Substitutions in a minibinder against a SnoaL-like domain

A tryptophan sat on one strand of the site, offering a broad aromatic surface amid charged and polar neighbours. The target was a SnoaL-like domain-containing protein, and the binder was a helical minibinder of 77 residues. Every structure and every verdict on binding here came from computation, and none from experiment.

Target sequence: MTATLAPDAPELSSPDAQIVRDFLDASMKPDPEKAATYMSDDVVITFTDGAKYDHPSGTTAFNAARYKWVKKKFGQFDVAPGKTETVVYSVGTLYGEWPDGTPFDGNRYVDRFVIRNGKIVKMDVWNESAERILIRQGTRA

Starting binder: FDYFGELVPILAYMFRNASKAEDPIAFHEEQLQRVQDLLEFLRQNPDDLPPEAREQMRLSLLNAIEMIQDKIEELAQ

Predicted structure:
């Protein structure tokens, strides 16, 4: 069951949008080996610092250093079909716990996915967690 | 100043409306200019964020710029 849809979000009936949903569900467990099954062998993942990964295990390790745990609260999925590729955008917020156990929510994210032949071939990630960490460190005194 | 809070609406608007644009290249060039303006605003206001956070925001804006530029190049083929 889709938990949250923005008022003007399209329905998630597209097969490519479903691939992205399934990828994100696996990533959030986290189960990077399952997540990788939705991606091509030559996938390029560009993460929040501009670093590039070729497998979701790298982004899982990045997140394990930043968060005790983190999940996505989905807001909007937008689908842009093309002739050979479909682009899917996921926009929403992050929630979880920082490494010291302090909870957080509301950190905004944007994910962009390129789908070719039923596989994710490119993923781009933006979020504001670095800024939130640095602000939190500055206010903990 | 909330730089990420300005970036998200630009990207969300672009995602929702790209398929409706009569001139897709001009549409994406307009969104590109908005992100470029935000990057210039960050450069002009170095005290808005601590230095490390400013660098992370700069990278986020550059990544968005690169993605939009790649889309424009794709459309121009």
């Amino acid at each position: 069951m889709t938990a949250t849809l923005a008022p003007d979000a399209p329905e998630l009936s597209s097969p490519d949008a479903q691939i992205v949903r399934d990828f994100l569900d696996a990533s959030m467990k986290p189960d990077p080996e399952k997540a990788a099954t939705y991606m091509s062998d030559d996938v390029v993942i560009t993460f929040t610092d501009g670093a590039k990964y070729d497998h979701p295990s790298g982004t899982t390790a990045f997140n394990a250093a930043r968060y005790k745990w983190v999940k996505k609260k989905f807001g909007q999925f937008d689908v842009a079909p093309g002739k050979t590729e479909t682009v899917v955008y996921s926009v929403g917020t992050l929630y979880g716990e920082w490494p010291d156990g302090t909870p957080f929510d509301g950190n905004r994210y944007v994910d962009r996915f390129v789908i070719r032949n039923g596989k994710i071939v490119k993923m781009d990630v933006w979020n504001e967690s670095a800024e939130r960490i640095l602000i939190r460190q500055g206010t903990r005194a | 100043f909330d730089y990420f809070g300005e970036l998200v609406p630009i990207l969300a608007y672009m995602f929702r409306n790209a398929s409706k644009a009569e001139d897709p290249i001009a549409f994406h060039e307009e969104q590109l200019q908005r992100v470029q303006d935000l990057l210039e605003f960050l450069r002009q206001n170095p005290d808005d964020l601590p230095p490390e956070a400013r660098e992370q925001m700069r990278l986020s804006l550059l990544n968005a710029i690169e993605m939009i530029q790649d889309k424009i190049e794709e459309l121009a083929q």

The binder faced the target with helices 1 and 3. On helix 1, F4 lay against the target's R108, W126, N127 and E128, and F15 against its Y89, V91 and V110. On helix 3, S60, N63, A64 and M67 gathered around the target's tryptophan, W126. Each mutant was built on the current lead, at first the starting binder, and compared with it. In the contacts below, the substituted residues are the binder's and their partners are the target's.

F4P with F15D ranked far worse. Both phenylalanines had rested on the target, and no reliable pose emerged without them. Proline can disturb a helix, and aspartate would put a charge against a largely nonpolar patch, so either could have been responsible.

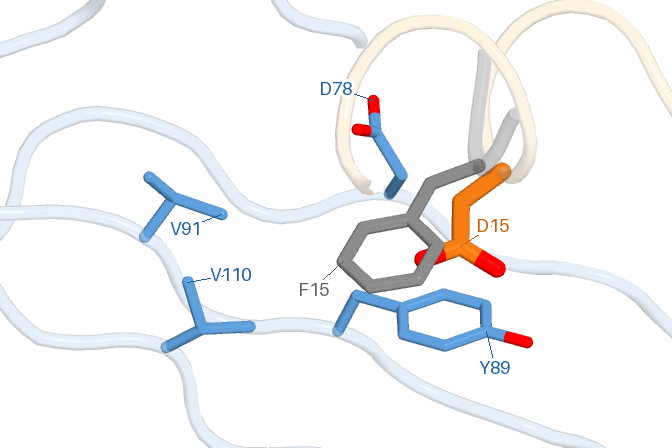
F15D, with the mutant laid onto the earlier pose near target D78, Y89, V91 and V110; old side chains are gray, new ones orange and target residues blue. Here and below, any dashes link polar atoms that lie close in one sampled model; a bond that most other predictions lack is treated as absent in the text.

The mutant carrying D2G, L59F and A64M underperformed in silico. Glycine gave up the salt bridge from the binder's N-terminal loop to R108. F59 settled against the target loop at D49 and G50, but M64 only grazed W126, where alanine had fitted closely. The lost charge pair and the longer side chain at 64 were both plausible costs.

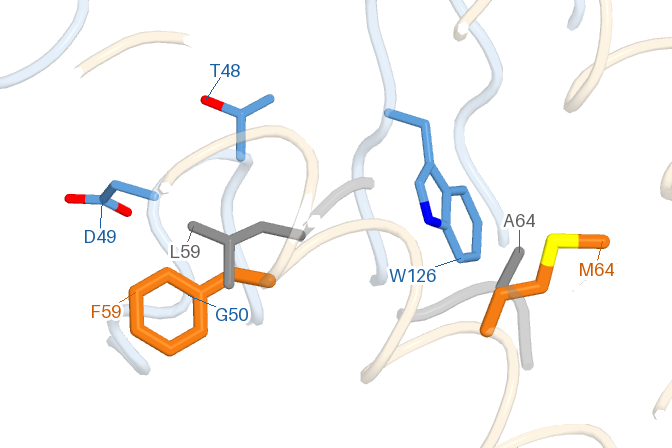
L59F and A64M beside target T48, D49, G50 and W126.

P9S and A64V together came out ahead in the prediction, and this became the current lead. Position 9 had no lasting target contact either way, though removing proline may have relaxed helix 1. V64 stayed against W126, which gained the binder's L7 as a neighbour and lost its M67. The binder's F15 also reached target V79 and A80. The two substitutions could not be credited separately.

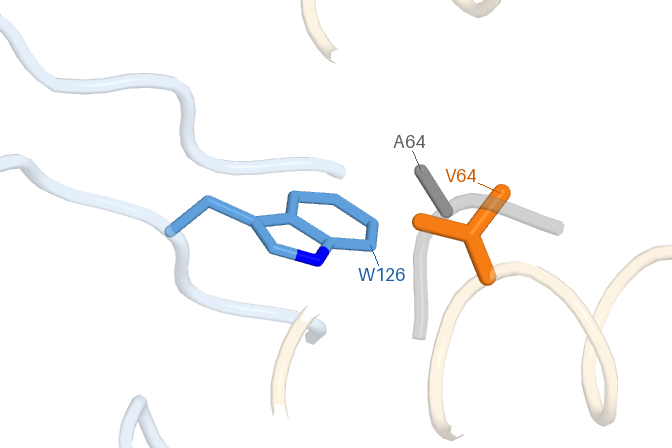
A64V beside target W126.

A12D, F15Y and S19H gave a mutant that ranked worse. Y15 kept the phenylalanine's contacts and added a hydrogen bond to the backbone of V79, while H19, like the serine, made no stable contact. D12 brought a negative charge near D78, and that repulsion may have outweighed the new bond.

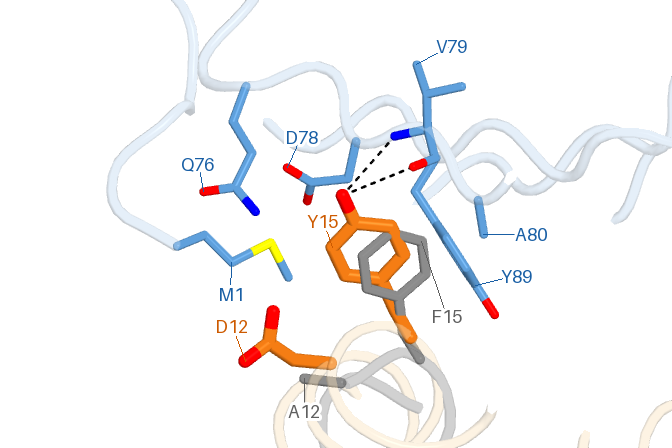
F15Y and A12D near target M1, Q76, D78, V79, A80 and Y89.

With L7V and E66Q, the binder was far less likely to bind, by the model. The shorter valine no longer reached W126, and neutral glutamine lost the salt bridge that E66 had made with K52. Each helix thus gave up a contact, and the binder's V8 also came away from target V110.

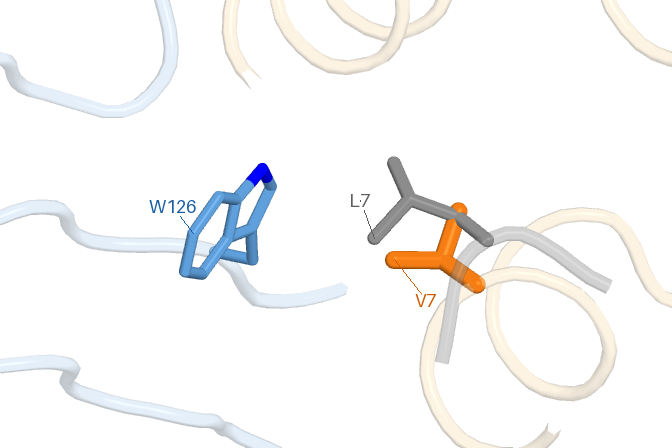
L7V beside target W126.

D48E, S60R and N63R left the ranking about level, so the current lead was kept. Position 48 stayed clear of the target. S60 had hydrogen-bonded to T48 and W126, and N63 to D124, but the arginines bonded to the backbones of A65 and P99 in a different pose. The tie therefore said little about how arginine would suit the original site.

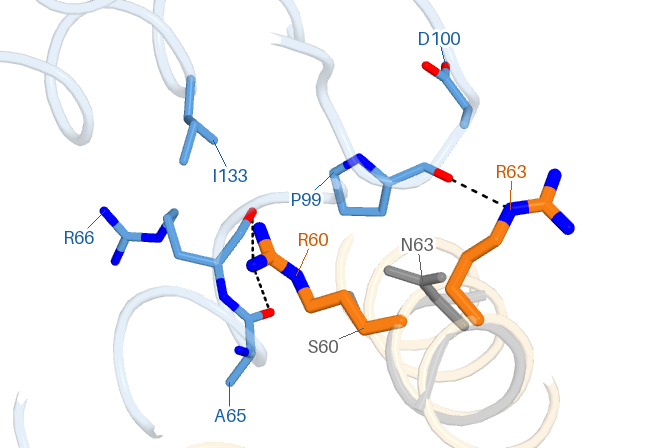
N63R and S60R, with the old binder laid onto the new pose, near target A65, R66, P99, D100 and I133.

The combination of L7Q, F15T and S60E came out far behind in the prediction. Q7 still lay on W126, though with a polar amide in place of hydrocarbon. T15 kept D78 and Y89 but fell short of V79 and A80. E60 exchanged the hydrogen bond to the T48 backbone for one to the N127 backbone. A smaller, more polar contact surface was a likely cost.

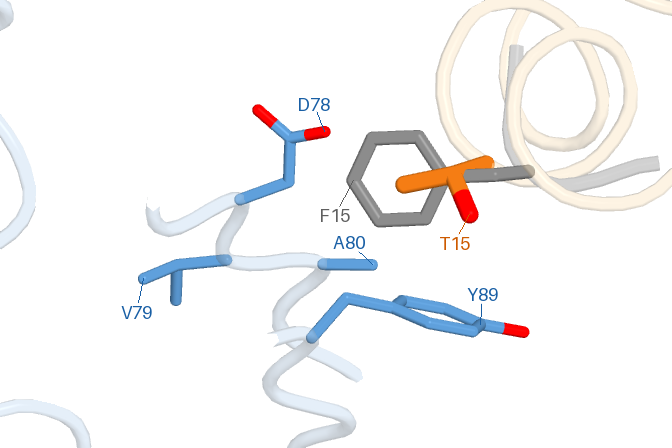
F15T near target D78, V79, A80 and Y89.

F4V, F15L and A53M underperformed the current lead in silico. The pose changed: V4 left the patch around R108 and W126, L15 moved to T60, and M53 merely brushed Q137, whereas alanine had sat against A130 and E131. Losing both aromatic rings may have removed what held helix 1 in place.

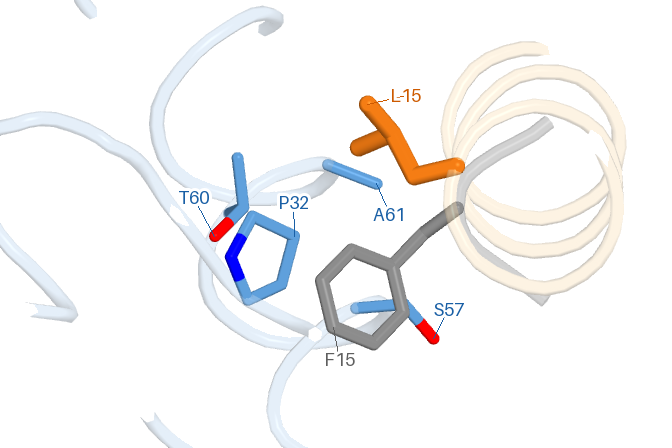
F15L, with the old binder laid onto the new pose, near target P32, S57, T60 and A61.

Pairing S19H with S60Y ranked far worse. H19 hardly reached P81. Y60 lay against T48, W126 and N127 and bonded to the N127 backbone, but serine's hydrogen bonds to T48 and W126 were gone. The binder's F15 also slipped off target V79 and A80, suggesting that a bulky ring at 60 altered how the whole binder was seated.

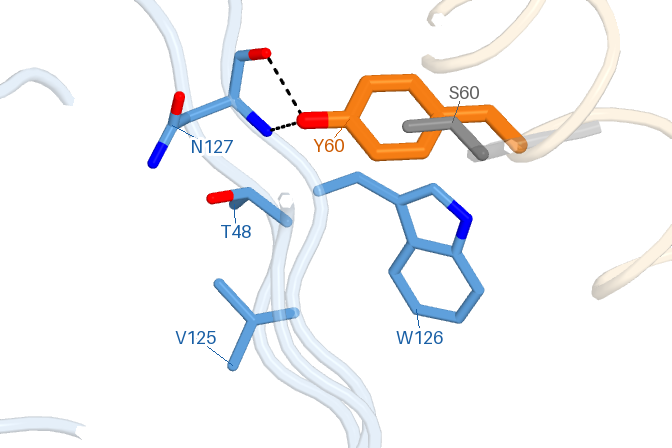
S60Y among target T48, V125, W126 and N127.

F15Y with L59V was less likely to bind, by the model. The tyrosine hydroxyl bonded to D78, but the ring no longer covered V79 and A80. V59 only skimmed the loop where leucine had rested on D49, and the binder's N63 lost target T46 and D124. The new hydrogen bond apparently did not repay the looser fit.

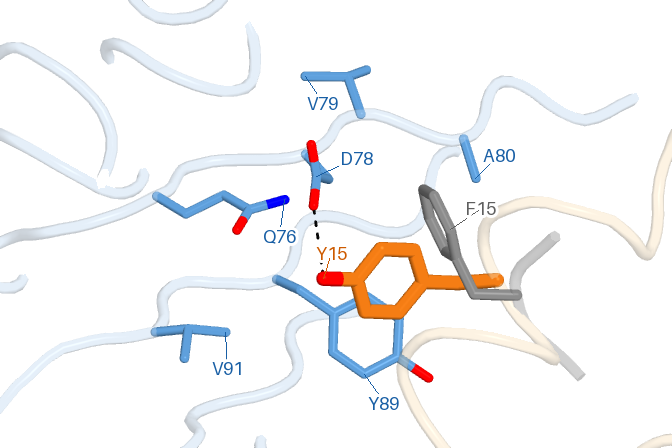
F15Y near target Q76, D78, V79, A80, Y89 and V91.

The double substitution F4M and F15L came out well behind, a large drop in the prediction. M4 touched the same residues as phenylalanine, and L15 traded V79 for V87. Such similar contacts hardly explained the result, although flat, rigid rings may have fitted this pose more closely than flexible chains. The binder's N63 again lost its bond to target D124.

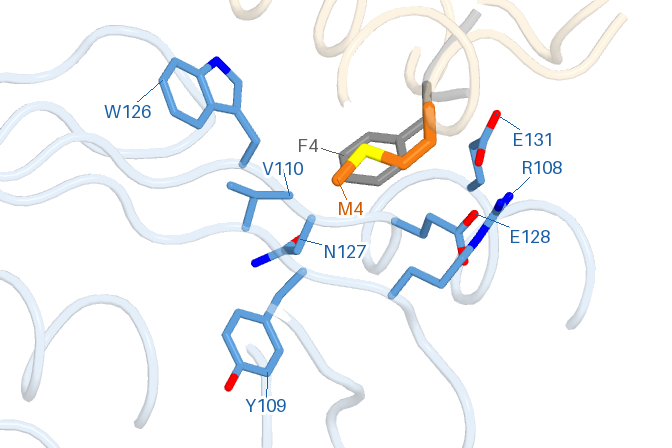
F4M among target R108, Y109, V110, W126, N127, E128 and E131.

V8M and A53M underperformed badly in silico. M8 added R108 to valine's contact with V110, and M53 moved along the target helix from A130 and E131 to E131 and L134. Meanwhile the binder's L7 left W126 and its N63 lost the D124 bond, as though the longer side chains had propped the surfaces apart.

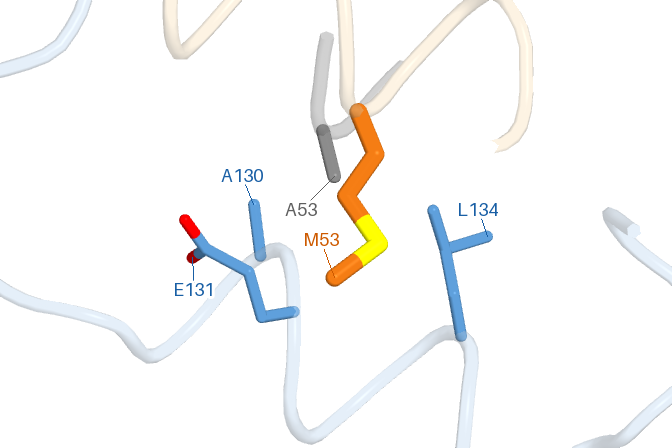
A53M beside target A130, E131 and L134.

L7F plus M67D ranked far worse. F7 remained on W126, and D67 made a salt bridge with R112, where methionine had simply rested. That looked favorable locally, but the binder's F15 lost target V79 and A80, and its A53 lost A130. The larger ring or the new charge may have disturbed the fit.

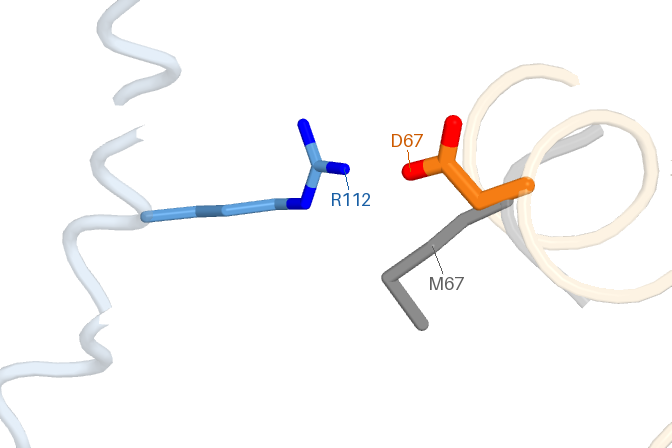
M67D, with the old binder laid onto the new pose, beside target R112.

L59N and S60L made the binder far less likely to bind, by the model. The contact with D49 and serine's hydrogen bonds gave way to an arrangement too uncertain to interpret. Leucine at 60 was bulkier and had no hydroxyl to offer the T48 backbone, but this pair alone could not assign the blame.

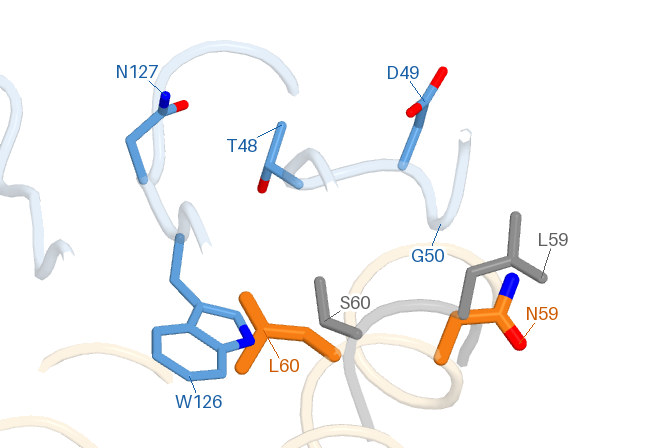
S60L and L59N near target T48, D49, G50, W126 and N127.

P50R, L59F and M67H came out far behind in the prediction. R50, in a binder loop, kept proline's contact with L134, and F59 spread across D49 and G50. H67 reached beyond R112 to K122 and W126 and bonded to D124. Those additions may have displaced other contacts, since the binder's L11 left W126, its A53 left A130 and its N63 left T46.

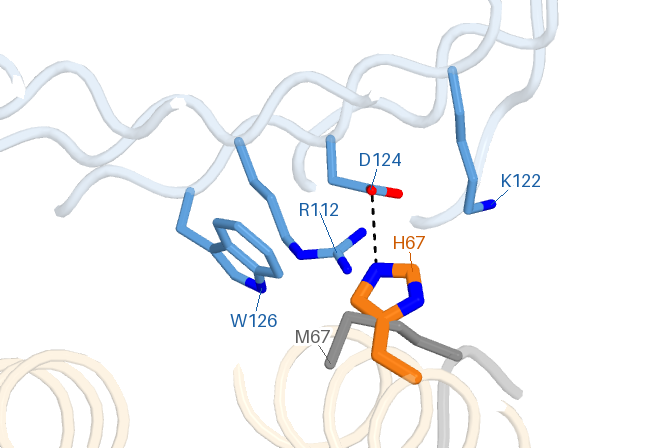
M67H among target R112, K122, D124 and W126.

S19H with E52A underperformed by a wide margin in silico. Neither original residue had held a lasting contact; H19 just grazed T2 and A52 rested on L134. These local changes did not account for the drop, though the binder's A53 lost target A130 and its N63 lost the D124 bond.

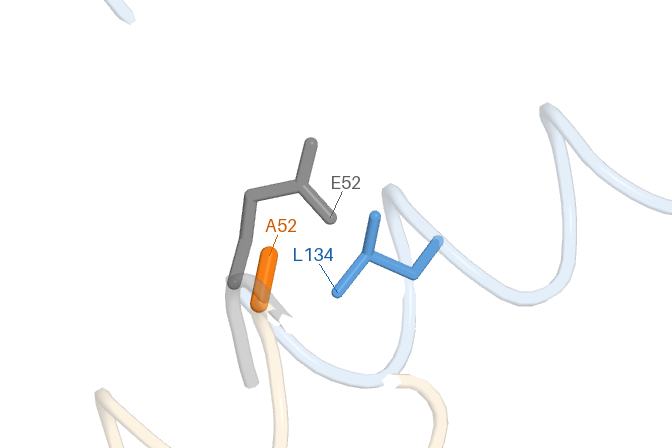
E52A beside target L134.

G5E with L59N ranked better and became the current lead. Glycine had scarcely touched R108, whereas glutamate formed a salt bridge with it and should also favor a helix. N59 hydrogen-bonded to the D49 backbone and lay against D49 and G50, an amide suiting the exposed backbone of a loop. The binder's E52 also paired with target R66. L59N had earlier accompanied S60L, which made that leucine the likelier cause of the earlier drop.

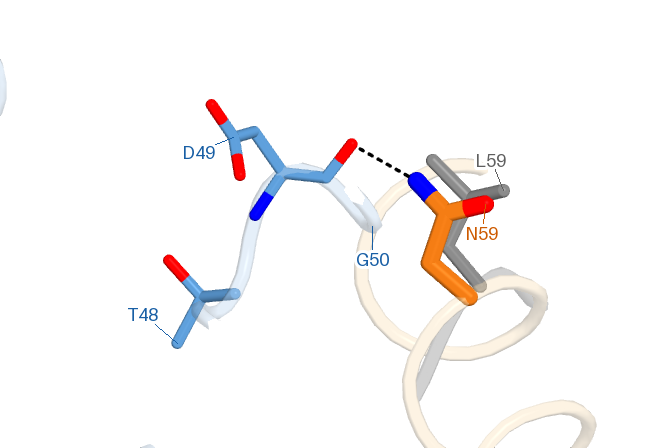
L59N beside target T48, D49 and G50.

F4H, L61A and V64A outperformed the current lead in silico and were carried forward. The pose shifted. H4 left the phenylalanine's patch for A130 and E131, hydrogen-bonding to E131 through both side chain and backbone, which histidine's polar ring made possible. A61, like the leucine, had no persistent target contact, and the restored A64 still met W126. The binder's F1 gained a backbone bond to target R140, while its D2 and E5 lost their salt bridges to R108. The gain belonged to the three substitutions as a set.

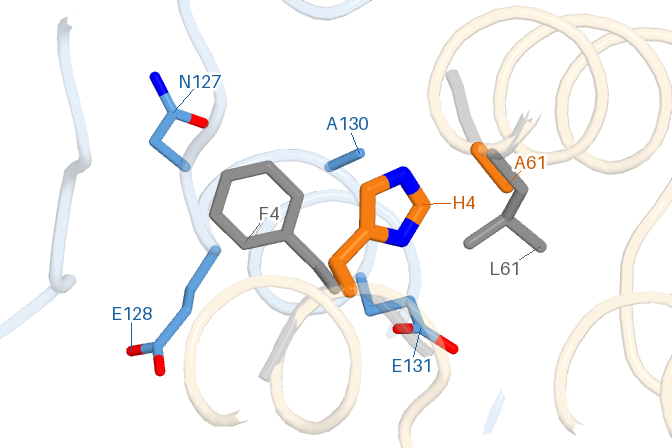
F4H and L61A, with the old binder laid onto the new pose, near target N127, E128, A130 and E131.

That mutant was the best design overall. It ranked far better than the start and had a confidently predicted interface. It retained F4H, G5E, P9S, L59N and L61A, with position 64 back at alanine.

Final binder: FDYHEELVSILAYMFRNASKAEDPIAFHEEQLQRVQDLLEFLRQNPDDLPPEAREQMRNSALNAIEMIQDKIEELAQ

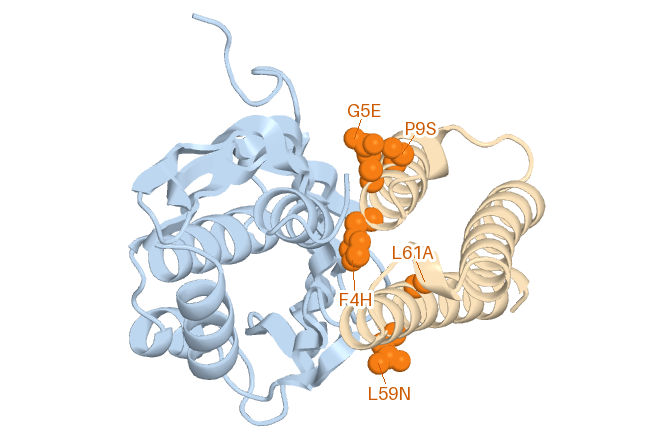
The whole final complex, with the target pale blue, the binder pale orange and side chains that differ from the start as orange spheres.

The predictions favored a binder that surrounded the target's W126 with moderately sized nonpolar side chains: L7, V8 and L11 from helix 1, and A64 and M67 from helix 3. Alanine and valine both served at 64. Beside them, the favored residues were small and polar, with binder S60 bonding to W126, N63 to D124, and N59 lying against the target loop at G50. Phenylalanine remained the choice at binder position 15, finally against target Y89, V110 and R112; every mutant that replaced it fell behind.

At the binder's N-terminal end, the predictions favored hydrogen bonding. Position 4 did well as phenylalanine on the patch around R108 and W126, or as histidine against E131 in the shifted pose, while mutants with proline, valine or methionine there did poorly. The binder's S9 and the backbone of its E5 bonded to target R108.

The predictions argued against larger residues at binder position 60 in the original pose, methionine at 8, 53 or 64, and an acid at 12 next to the target's D78. Because substitutions always came in groups, these preferences remained inferences. An added hydrogen bond or salt bridge was not enough by itself, and several mutants that gained one ranked worse while losing contacts elsewhere.